The target was a DinI family protein from Pasteurellaceae, and the binder was a 121-residue nanobody.

Target sequence: MMQQSIDLALLKPQSIKEPQFLKAIAIVEEKLKQEYPNAIVRVRQSPSMSGLSVFGFGKNGRKEIEFFLENLFNDSYLFDEY

Starting nanobody: EVQLVESGGGLVQAGGFLRLSCELRGSTLGGYVDAWFRQAPGKEREFVAGMDWNGNTIEFVKGRFTISRDNAKSTVYLQMSSLKPEDTAIYFCARGPGFFSLIVGDRVDYWGRGTQVTVSS

In silico complex, binder last:
Amino acid sequence: MMQQSIDLALLKPQSIKEPQFLKAIAIVEEKLKQEYPNAIVRVRQSPSMSGLSVFGFGKNGRKEIEFFLENLFNDSYLFDEY
Amino acid sequence: EVQLVESGGGLVQAGGFLRLSCELRGSTLGGYVDAWFRQAPGKEREFVAGMDWNGNTIEFVKGRFTISRDNAKSTVYLQMSSLKPEDTAIYFCARGPGFFSLIVGDRVDYWGRGTQVTVSS
């Protein structure tokens, strides 16, 4: 049985300070781990480009994960500063 | 065919204010996210703010930049306050299918041509 994995690379916007950005991407990682508990999940800062890599979920797995991420990003709390 | 036309850029002193406008020409139906990006010299183009079809917003320059929309005028605005020299960039309006696609997926359905904002100290 193929190991499921999700790798999400994110460029930090210039306008967001690094500690806040790292906190936001940790939240995204936690939410992905909660939704896909059998997957190896990594959400990381990338110096050059953003990207999503998905393995082991079958033909429609990427689309389903993209839909989950769209809904998660529609929750504006990810990038709020308290 | 959809066109996005920005206006309102210019030269402003630090601490100043600008309002950028993006007029949507043409018709799109259904749910879209309208967004502002910027590109400073030597830097990658970055998302600044966006608003979805329900009015939910993501604003990366919290407390200083606010996105708004006037549906009757088919116009999206970026209200910029407390401007700093590091805000100097070409500002682009854009439209795409969702926040994730715009911010991470780099999937933009339509780009404007951009408007220059220069903030002097």
């Amino acid at each position: 049985m193929m190991q499921q994995s999700i790798d999400l690379a994110l460029l930090k916007p210039q306008s967001i300070k690094e500690p806040q950005f790292l906190k936001a991407i940790a939240i995204v990682e936690e939410k992905l781990k909660q939704e896909y508990p059998n997957a190896i999940v990594r959400v990381r800062q990338s110096p050059s480009m953003s990207g999503l890599s998905v393995f082991g979920f079958g033909k429609n797995g990427r689309k389903e994960i993209e839909f989950f991420l769209e809904n998660l990003f529609n929750d504006s709390y990810l990038f709020d500063e308290y | 065919e959809v066109q996005l036309v920005e206006s309102g850029g210019g030269l402003v002193q630090a601490g100043g204010f600008l309002r950028l406008s993006c007029e949507l020409r043409g018709s799109t139906l259904g749910g879209y996210v309208d967004a502002w990006f910027r590109q400073a010299p030597g830097k990658e183009r970055e998302f600044v703010a966006g608003m979805d079809w329900n009015g939910n917003t993501i604003e990366f320059v919290k407390g200083r930049f606010t996105i708004s929309r006037d549906n009757a005028k088919s116009t999206v605005y970026l209200q910029m306050s407390s401007l700093k020299p590091e805000d100097t960039a070409i500002y682009f309006c854009a439209r795409g299918p969702g926040f994730f696609s715009l911010i991470v997926g780099d999937r933009v359905d339509y780009w404007g041509r951009g408007t220059q904002v220069t903030v002097s100290s």

The site spanned a helix face bearing target L69, E70, F73 and N74, strand residues L8, L10 and L52, and loops that included P13 to I16 and F79. At the start, the nanobody's CDR3 lay against the helix and strands, while framework residues such as E46 and F60 met the loops. Numbering is sequential along each chain and follows no antibody scheme. Every structure and binding effect described here was computed, not measured. Mutations always refer to the binder, and the starting nanobody served as the first lead.

The first design, L29R, changed a CDR1 leucine that had no steady contact with the target. It yielded a binder predicted to grip the target about as firmly as the current lead. The arginine found no lasting partner either, probably because this position lay outside the interface. The leucine was kept.

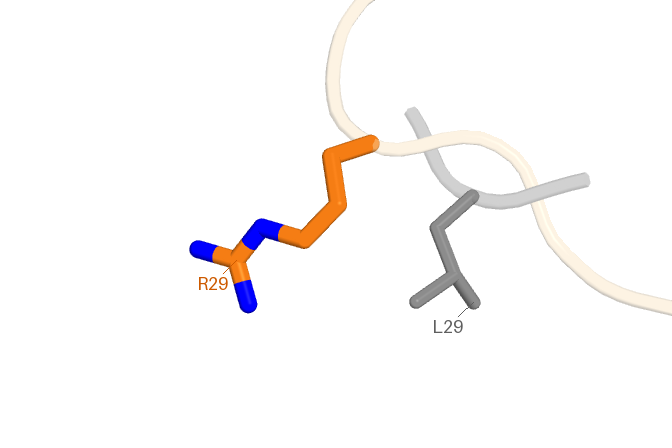
L29R, with no target residue close enough to draw; close-ups show the old side chain in gray, the new one in orange and target residues in blue. Throughout, dashed lines are the polar contacts of just the one model drawn; the text counts only contacts that most of the models share.

In I58T+F100L, CDR2 residue I58 had only grazed target F73 and F79, whereas CDR3 residue F100 had packed against target L8, L52, L69, E70 and F73. The pair reduced predicted binding and was dropped. The variant had no reliable pose. Leucine may have filled that hydrophobic patch less well than a flat ring, although I58T could have contributed.

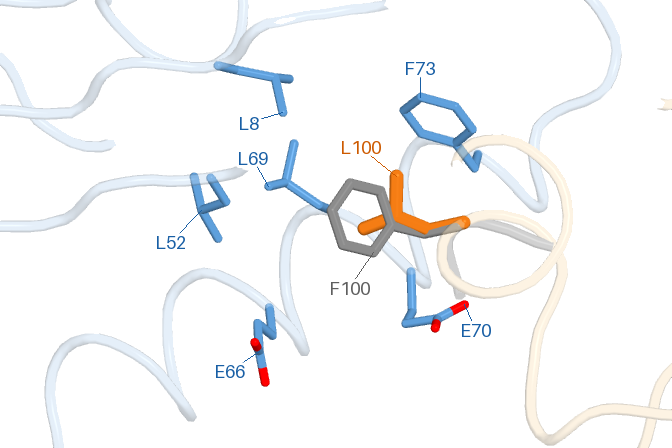
F100L overlaid on the earlier pose, with target L8, L52, L69, E70 and F73.

I58L+V104Q varied the same isoleucine along with a CDR3 valine that rested on target L10 and F73. This variant was predicted to bind more weakly and was set aside. Its placement was uncertain. A long polar glutamine might have sat poorly beside those nonpolar residues, but its effect could not be separated from that of I58L.

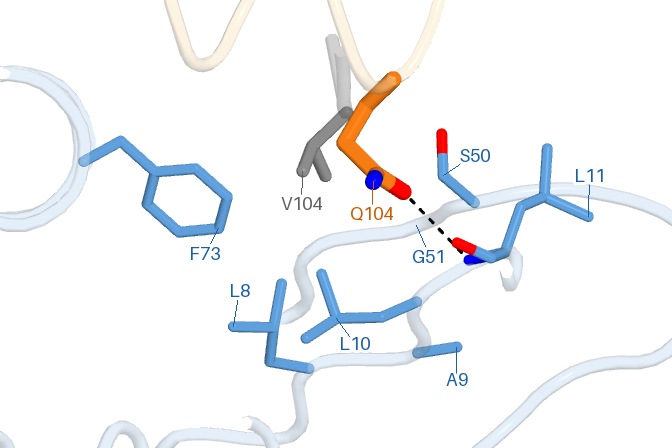
V104Q among target L8, L10, S50, G51 and F73.

G98K put a lysine in place of a CDR3 glycine that lightly touched target E70. The binder was now expected to bind less readily, so the glycine stayed. No dependable pose emerged, despite the opposite charges of lysine and glutamate. The loop may have needed glycine's small size or backbone freedom.

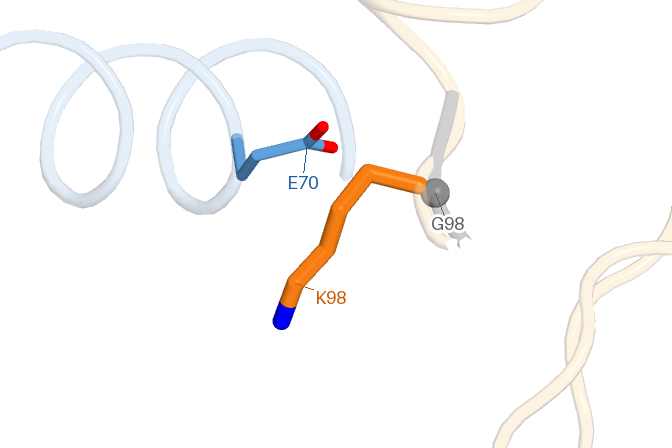
G98K overlaid on the earlier pose, beside target E70.

F100Y added a hydroxyl to the ring that sat among target L8, L52, L69, E70 and F73. Predicted recognition of the target was better, and this design became the current lead. The tyrosine kept the packing on L69, E70 and F73 and the main-chain hydrogen bond to E70, while trading L8 and L52 for target E66. Its polar tip may have suited the acidic edge of the patch in this setting.

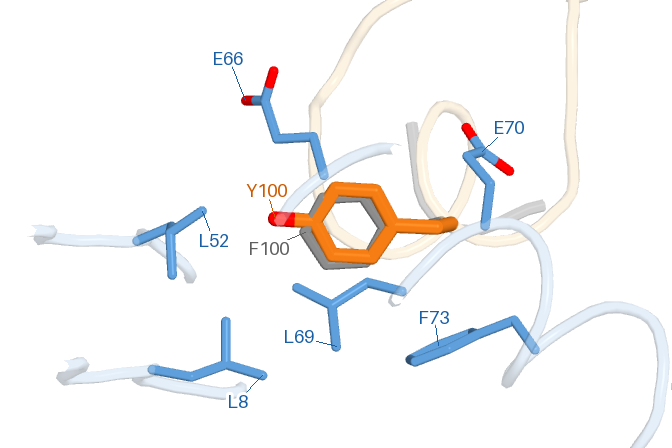
F100Y with target L8, L52, E66, L69, E70 and F73.

Y100S+S101G removed that ring and the neighboring serine side chain; S101 had hydrogen-bonded to target E70 through both its backbone and its hydroxyl. The substitutions sharply reduced predicted affinity and were not kept. The complex could not be modelled with confidence, plausibly because hydrophobic packing and a polar anchor had gone together.

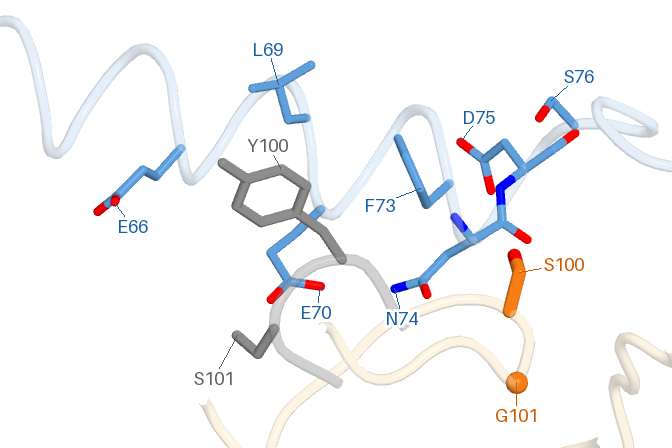
Y100S+S101G overlaid on the earlier pose, with target E66, L69, E70, F73 and N74.

G98E+Y100F placed an acid at the glycine near target E70 and returned the tyrosine on the helix face to phenylalanine. It yielded a binder predicted to grip far less firmly than the current lead, which was retained. No clear pose was found. Phenylalanine had been compatible with the starting interface, so suspicion fell mainly on the glutamate, which could have crowded the loop or repelled E70.

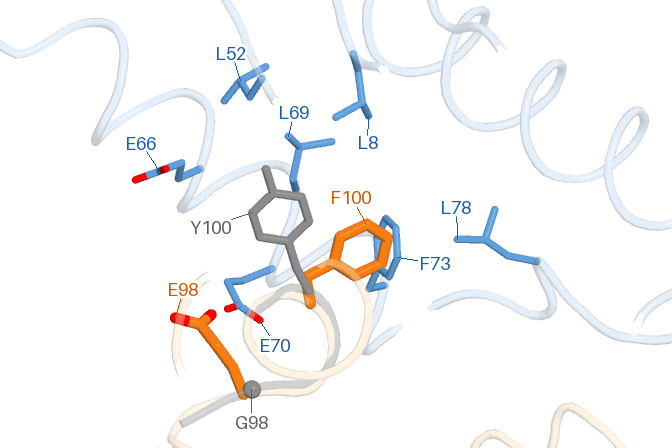
G98E+Y100F overlaid on the earlier pose, with target L8, L52, L69, E70 and F73.

V104T+D106F changed two CDR3 residues: V104, by then packed against target L10, S50 and F73, and D106, which had no stable contact. The pair boosted predicted binding and became the current lead. T104 only brushed L10 and S50, but F106 lay across target S50, G51 and L52, and binder K62 gained a hydrogen bond to the backbone of target F79. A ring can lie close to a strand where glycine leaves room, which may explain the gain, though neither mutation was tested alone.

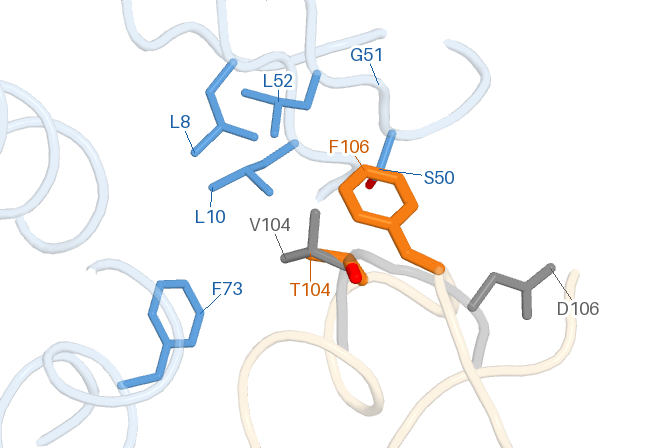
V104T+D106F with target L8, L10, S50, G51, L52 and F73.

T57L+T104I made two threonines hydrophobic, one in CDR2 at the edge of target S76 and the other in light contact with target L10 and S50. All told, the variant was predicted to bind much more weakly, and both threonines stayed. Its pose was unresolved. Extra bulk or a lost hydroxyl at either position might have been responsible, but the contacts did not say which.

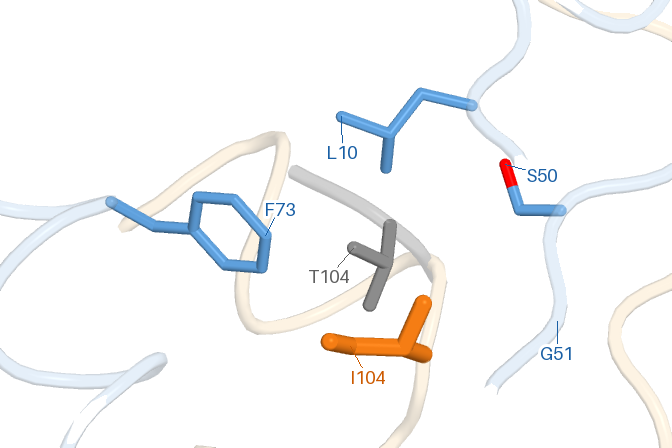
T104I beside target L10, S50, G51 and F73.

D52N+Y100F neutralized a CDR2 aspartate with no steady contact and removed the hydroxyl from Y100, which now packed on target L8, L69, E70 and F73. The binder was expected to bind far more readily, and it became the current lead. N52 hydrogen-bonded to both the backbone and the side chain of target N74, while F100 kept the tyrosine's contacts. Binder W53 also settled against N74, and binder F47 and F60 gained contacts with target S15. An amide can donate hydrogen bonds that a charged aspartate cannot, making N52 a plausible source of the gain, although it was not tested separately.

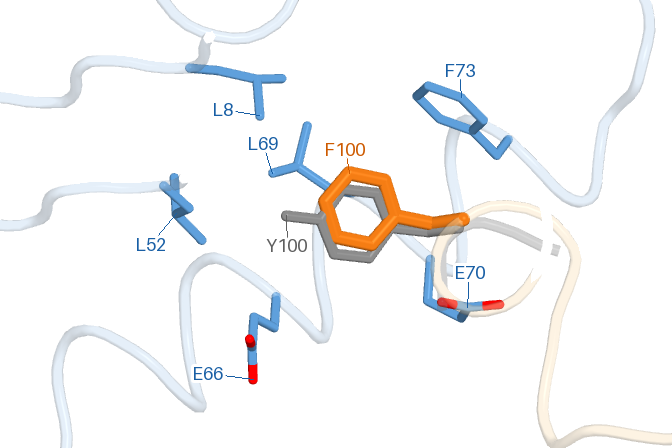
Y100F with target L8, L52, E66, L69, E70 and F73.

F106H put a smaller, more polar ring where phenylalanine covered target S50, G51 and L52. Predicted recognition was poorer, and F106 was retained. The histidine lost that packing and merely skimmed target E66. A new hydrogen bond from binder N56 to the backbone of target N74 apparently did not compensate.

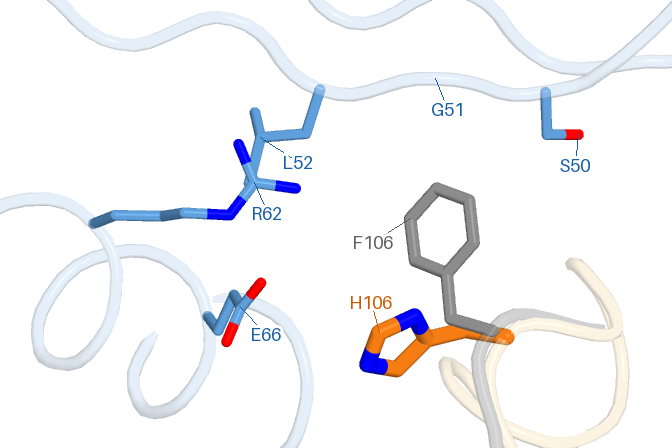
F106H with target S50, G51, L52, R62 and E66.

F106L replaced the same ring on target S50, G51 and L52 with an aliphatic side chain. The substitution reduced predicted affinity and was discarded. Leucine made only glancing contact with target S50 and R62. Hydrogen bonds were also lost from binder E46 and F47 to target S15, and from binder N52 to the backbone of target N74. Taken with the histidine result, this suggested that the patch favored a side chain both broad and nonpolar.

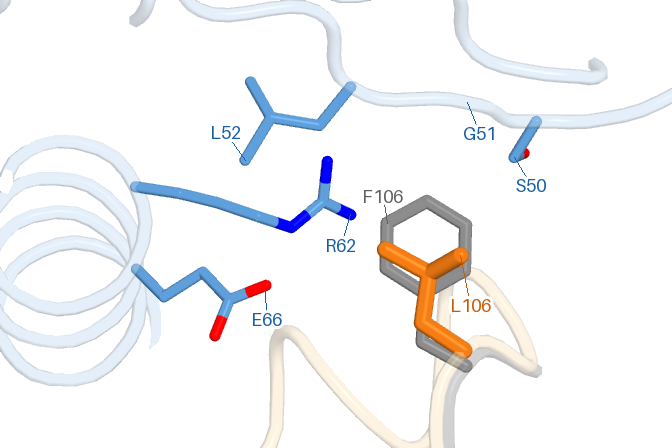
F106L with target S50, G51, L52, R62 and E66.

F99Y+F100R altered adjacent CDR3 rings, F99 against target F73 and N74 and F100 against target L8, L69, E70 and F73. It yielded a binder predicted to grip much less firmly, so the current lead stood. No trustworthy pose was obtained. Burying arginine's charge among leucines seemed the likelier problem, even with E70 nearby, but F99Y could not be excluded.

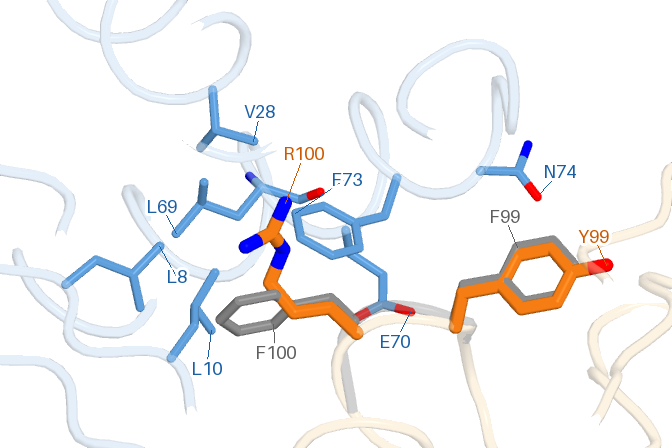
F99Y+F100R overlaid on the earlier pose, with target L8, L69, E70, F73 and N74.

F100L+S101G exchanged the ring on the helix face for leucine and removed the serine hydroxyl bonded to target E70. The pair greatly reduced predicted binding and was not carried forward. The binder had no well-defined position. As with Y100S+S101G, the loss of aromatic packing, of the serine's hydrogen bond, or of both could have accounted for this.

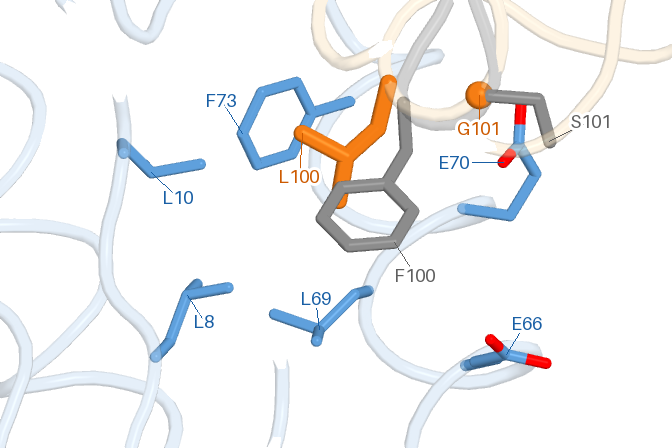
F100L+S101G overlaid on the earlier pose, with target L8, L10, L69, E70 and F73.

W53E+G98M changed the CDR2 tryptophan resting on target N74 and the glycine whose backbone now hydrogen-bonded to target E70. This variant was predicted to bind far more weakly and was dropped. Its pose was in doubt. Glutamate offered little of tryptophan's packing surface, and methionine may have crowded the close approach to the helix.

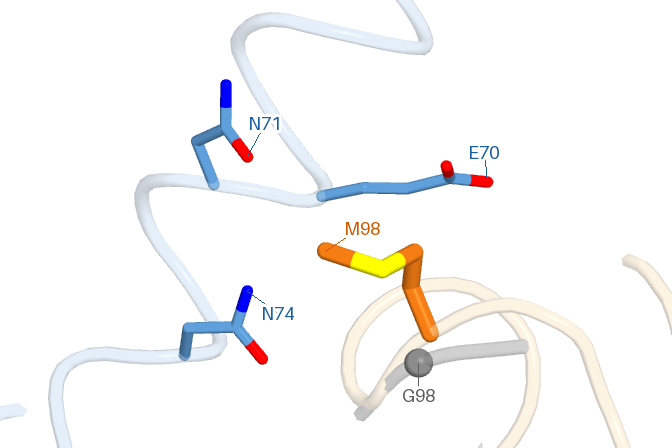
G98M beside target E70, N71 and N74.

I58M+G98H combined a change at I58, by then packed on target S76 and F79, with a ring at the glycine bonded to target E70. The binder was expected to bind much less readily, and the current lead was unchanged. Modelling gave no settled arrangement. The result fitted a lack of room at position 98, though the more flexible methionine might also have loosened CDR2 packing.

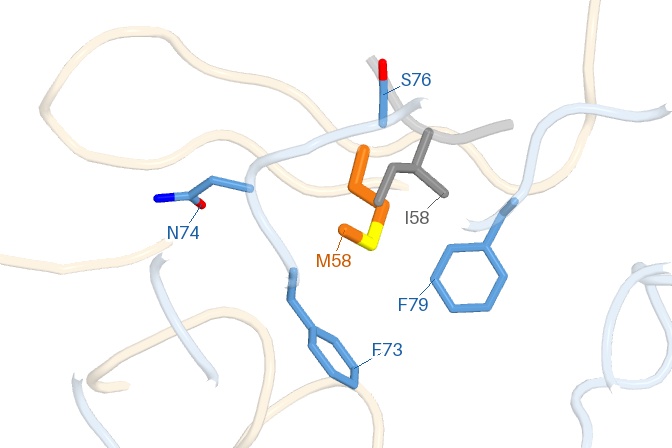
I58M with target F73, N74, S76 and F79.

G98D introduced only a short acidic side chain where the glycine backbone met target E70. Predicted recognition was far poorer, and G98 remained. Again there was no reliable pose. Repulsion from E70 may have contributed, but lysine alone had also lowered predicted binding, so a need for glycine's size or flexibility better explained the whole series.

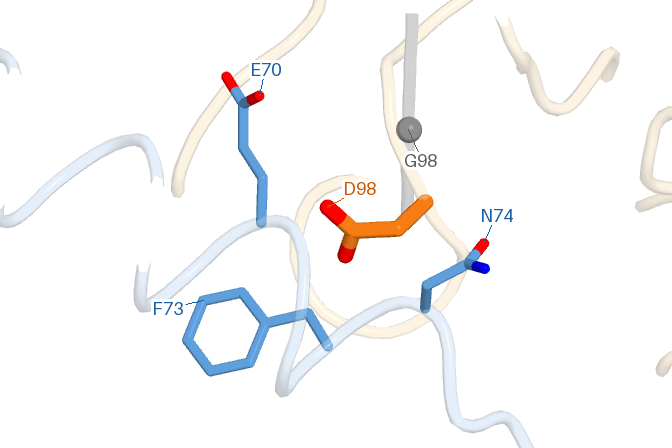
G98D beside target E70, F73 and N74.

T57K+T104V changed T57, whose backbone hydrogen-bonded to target S76, and T104, which packed on target S50. The substitutions strongly reduced predicted affinity and were not kept. K57 lost the hydrogen bond and scarcely reached S76. V104 added packing on target L10 and binder N56 bonded to the backbone of target N74, but binder I103 lost target F79 and binder F106 lost S50. Small shifts in both loops may have outweighed the additions, and neither mutation could be singled out.

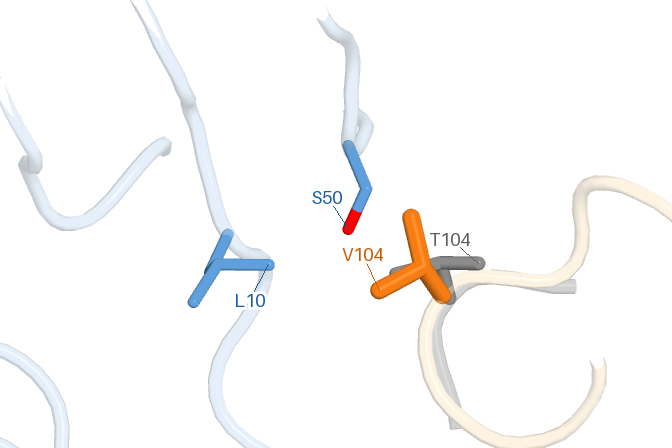
T104V beside target L10 and S50.

The best design overall was the lead established by D52N+Y100F. Because position 100 had returned to phenylalanine, it differed from the start only by D52N+V104T+D106F. It was predicted to bind far more strongly than the starting nanobody, with a confidently modelled interface.

Final nanobody: EVQLVESGGGLVQAGGFLRLSCELRGSTLGGYVDAWFRQAPGKEREFVAGMNWNGNTIEFVKGRFTISRDNAKSTVYLQMSSLKPEDTAIYFCARGPGFFSLITGFRVDYWGRGTQVTVSS

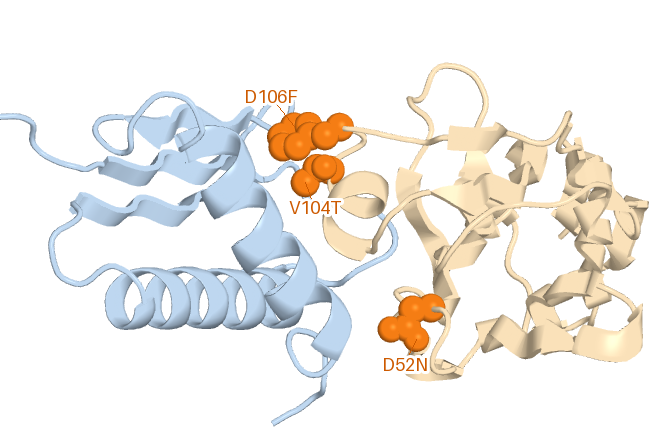
The final complex, with the target in pale blue, the binder in pale orange and side chains that differ from the start as orange spheres.

The predictions favored a CDR3 pressed closely against the target helix, with the backbone of binder residues 98 to 101 and the S101 hydroxyl hydrogen-bonding to target E70. They favored glycine at binder position 98 and an aromatic ring at 100, either phenylalanine or tyrosine, over target L69 and F73. Phenylalanine was also preferred at 106, across target S50, G51 and L52.

Around that core, the favored design met target N74 with an amide at binder position 52 and the rings of W53 and F99. It held target S76 and F79 through binder T57, I58 and I103, and target S50 through binder T104, although these preferences rested on combined mutations or on contacts alone. Binder framework residues E46, F47, F60 and V61 engaged the target's P13 to I16 loop and were never varied.

The predictions argued most directly against adding a side chain at binder position 98 or using histidine or leucine at 106. On the evidence of paired mutations, they also disfavored nonaromatic residues at 100, loss of the serine at 101, and replacing the threonines at 57 and 104 together.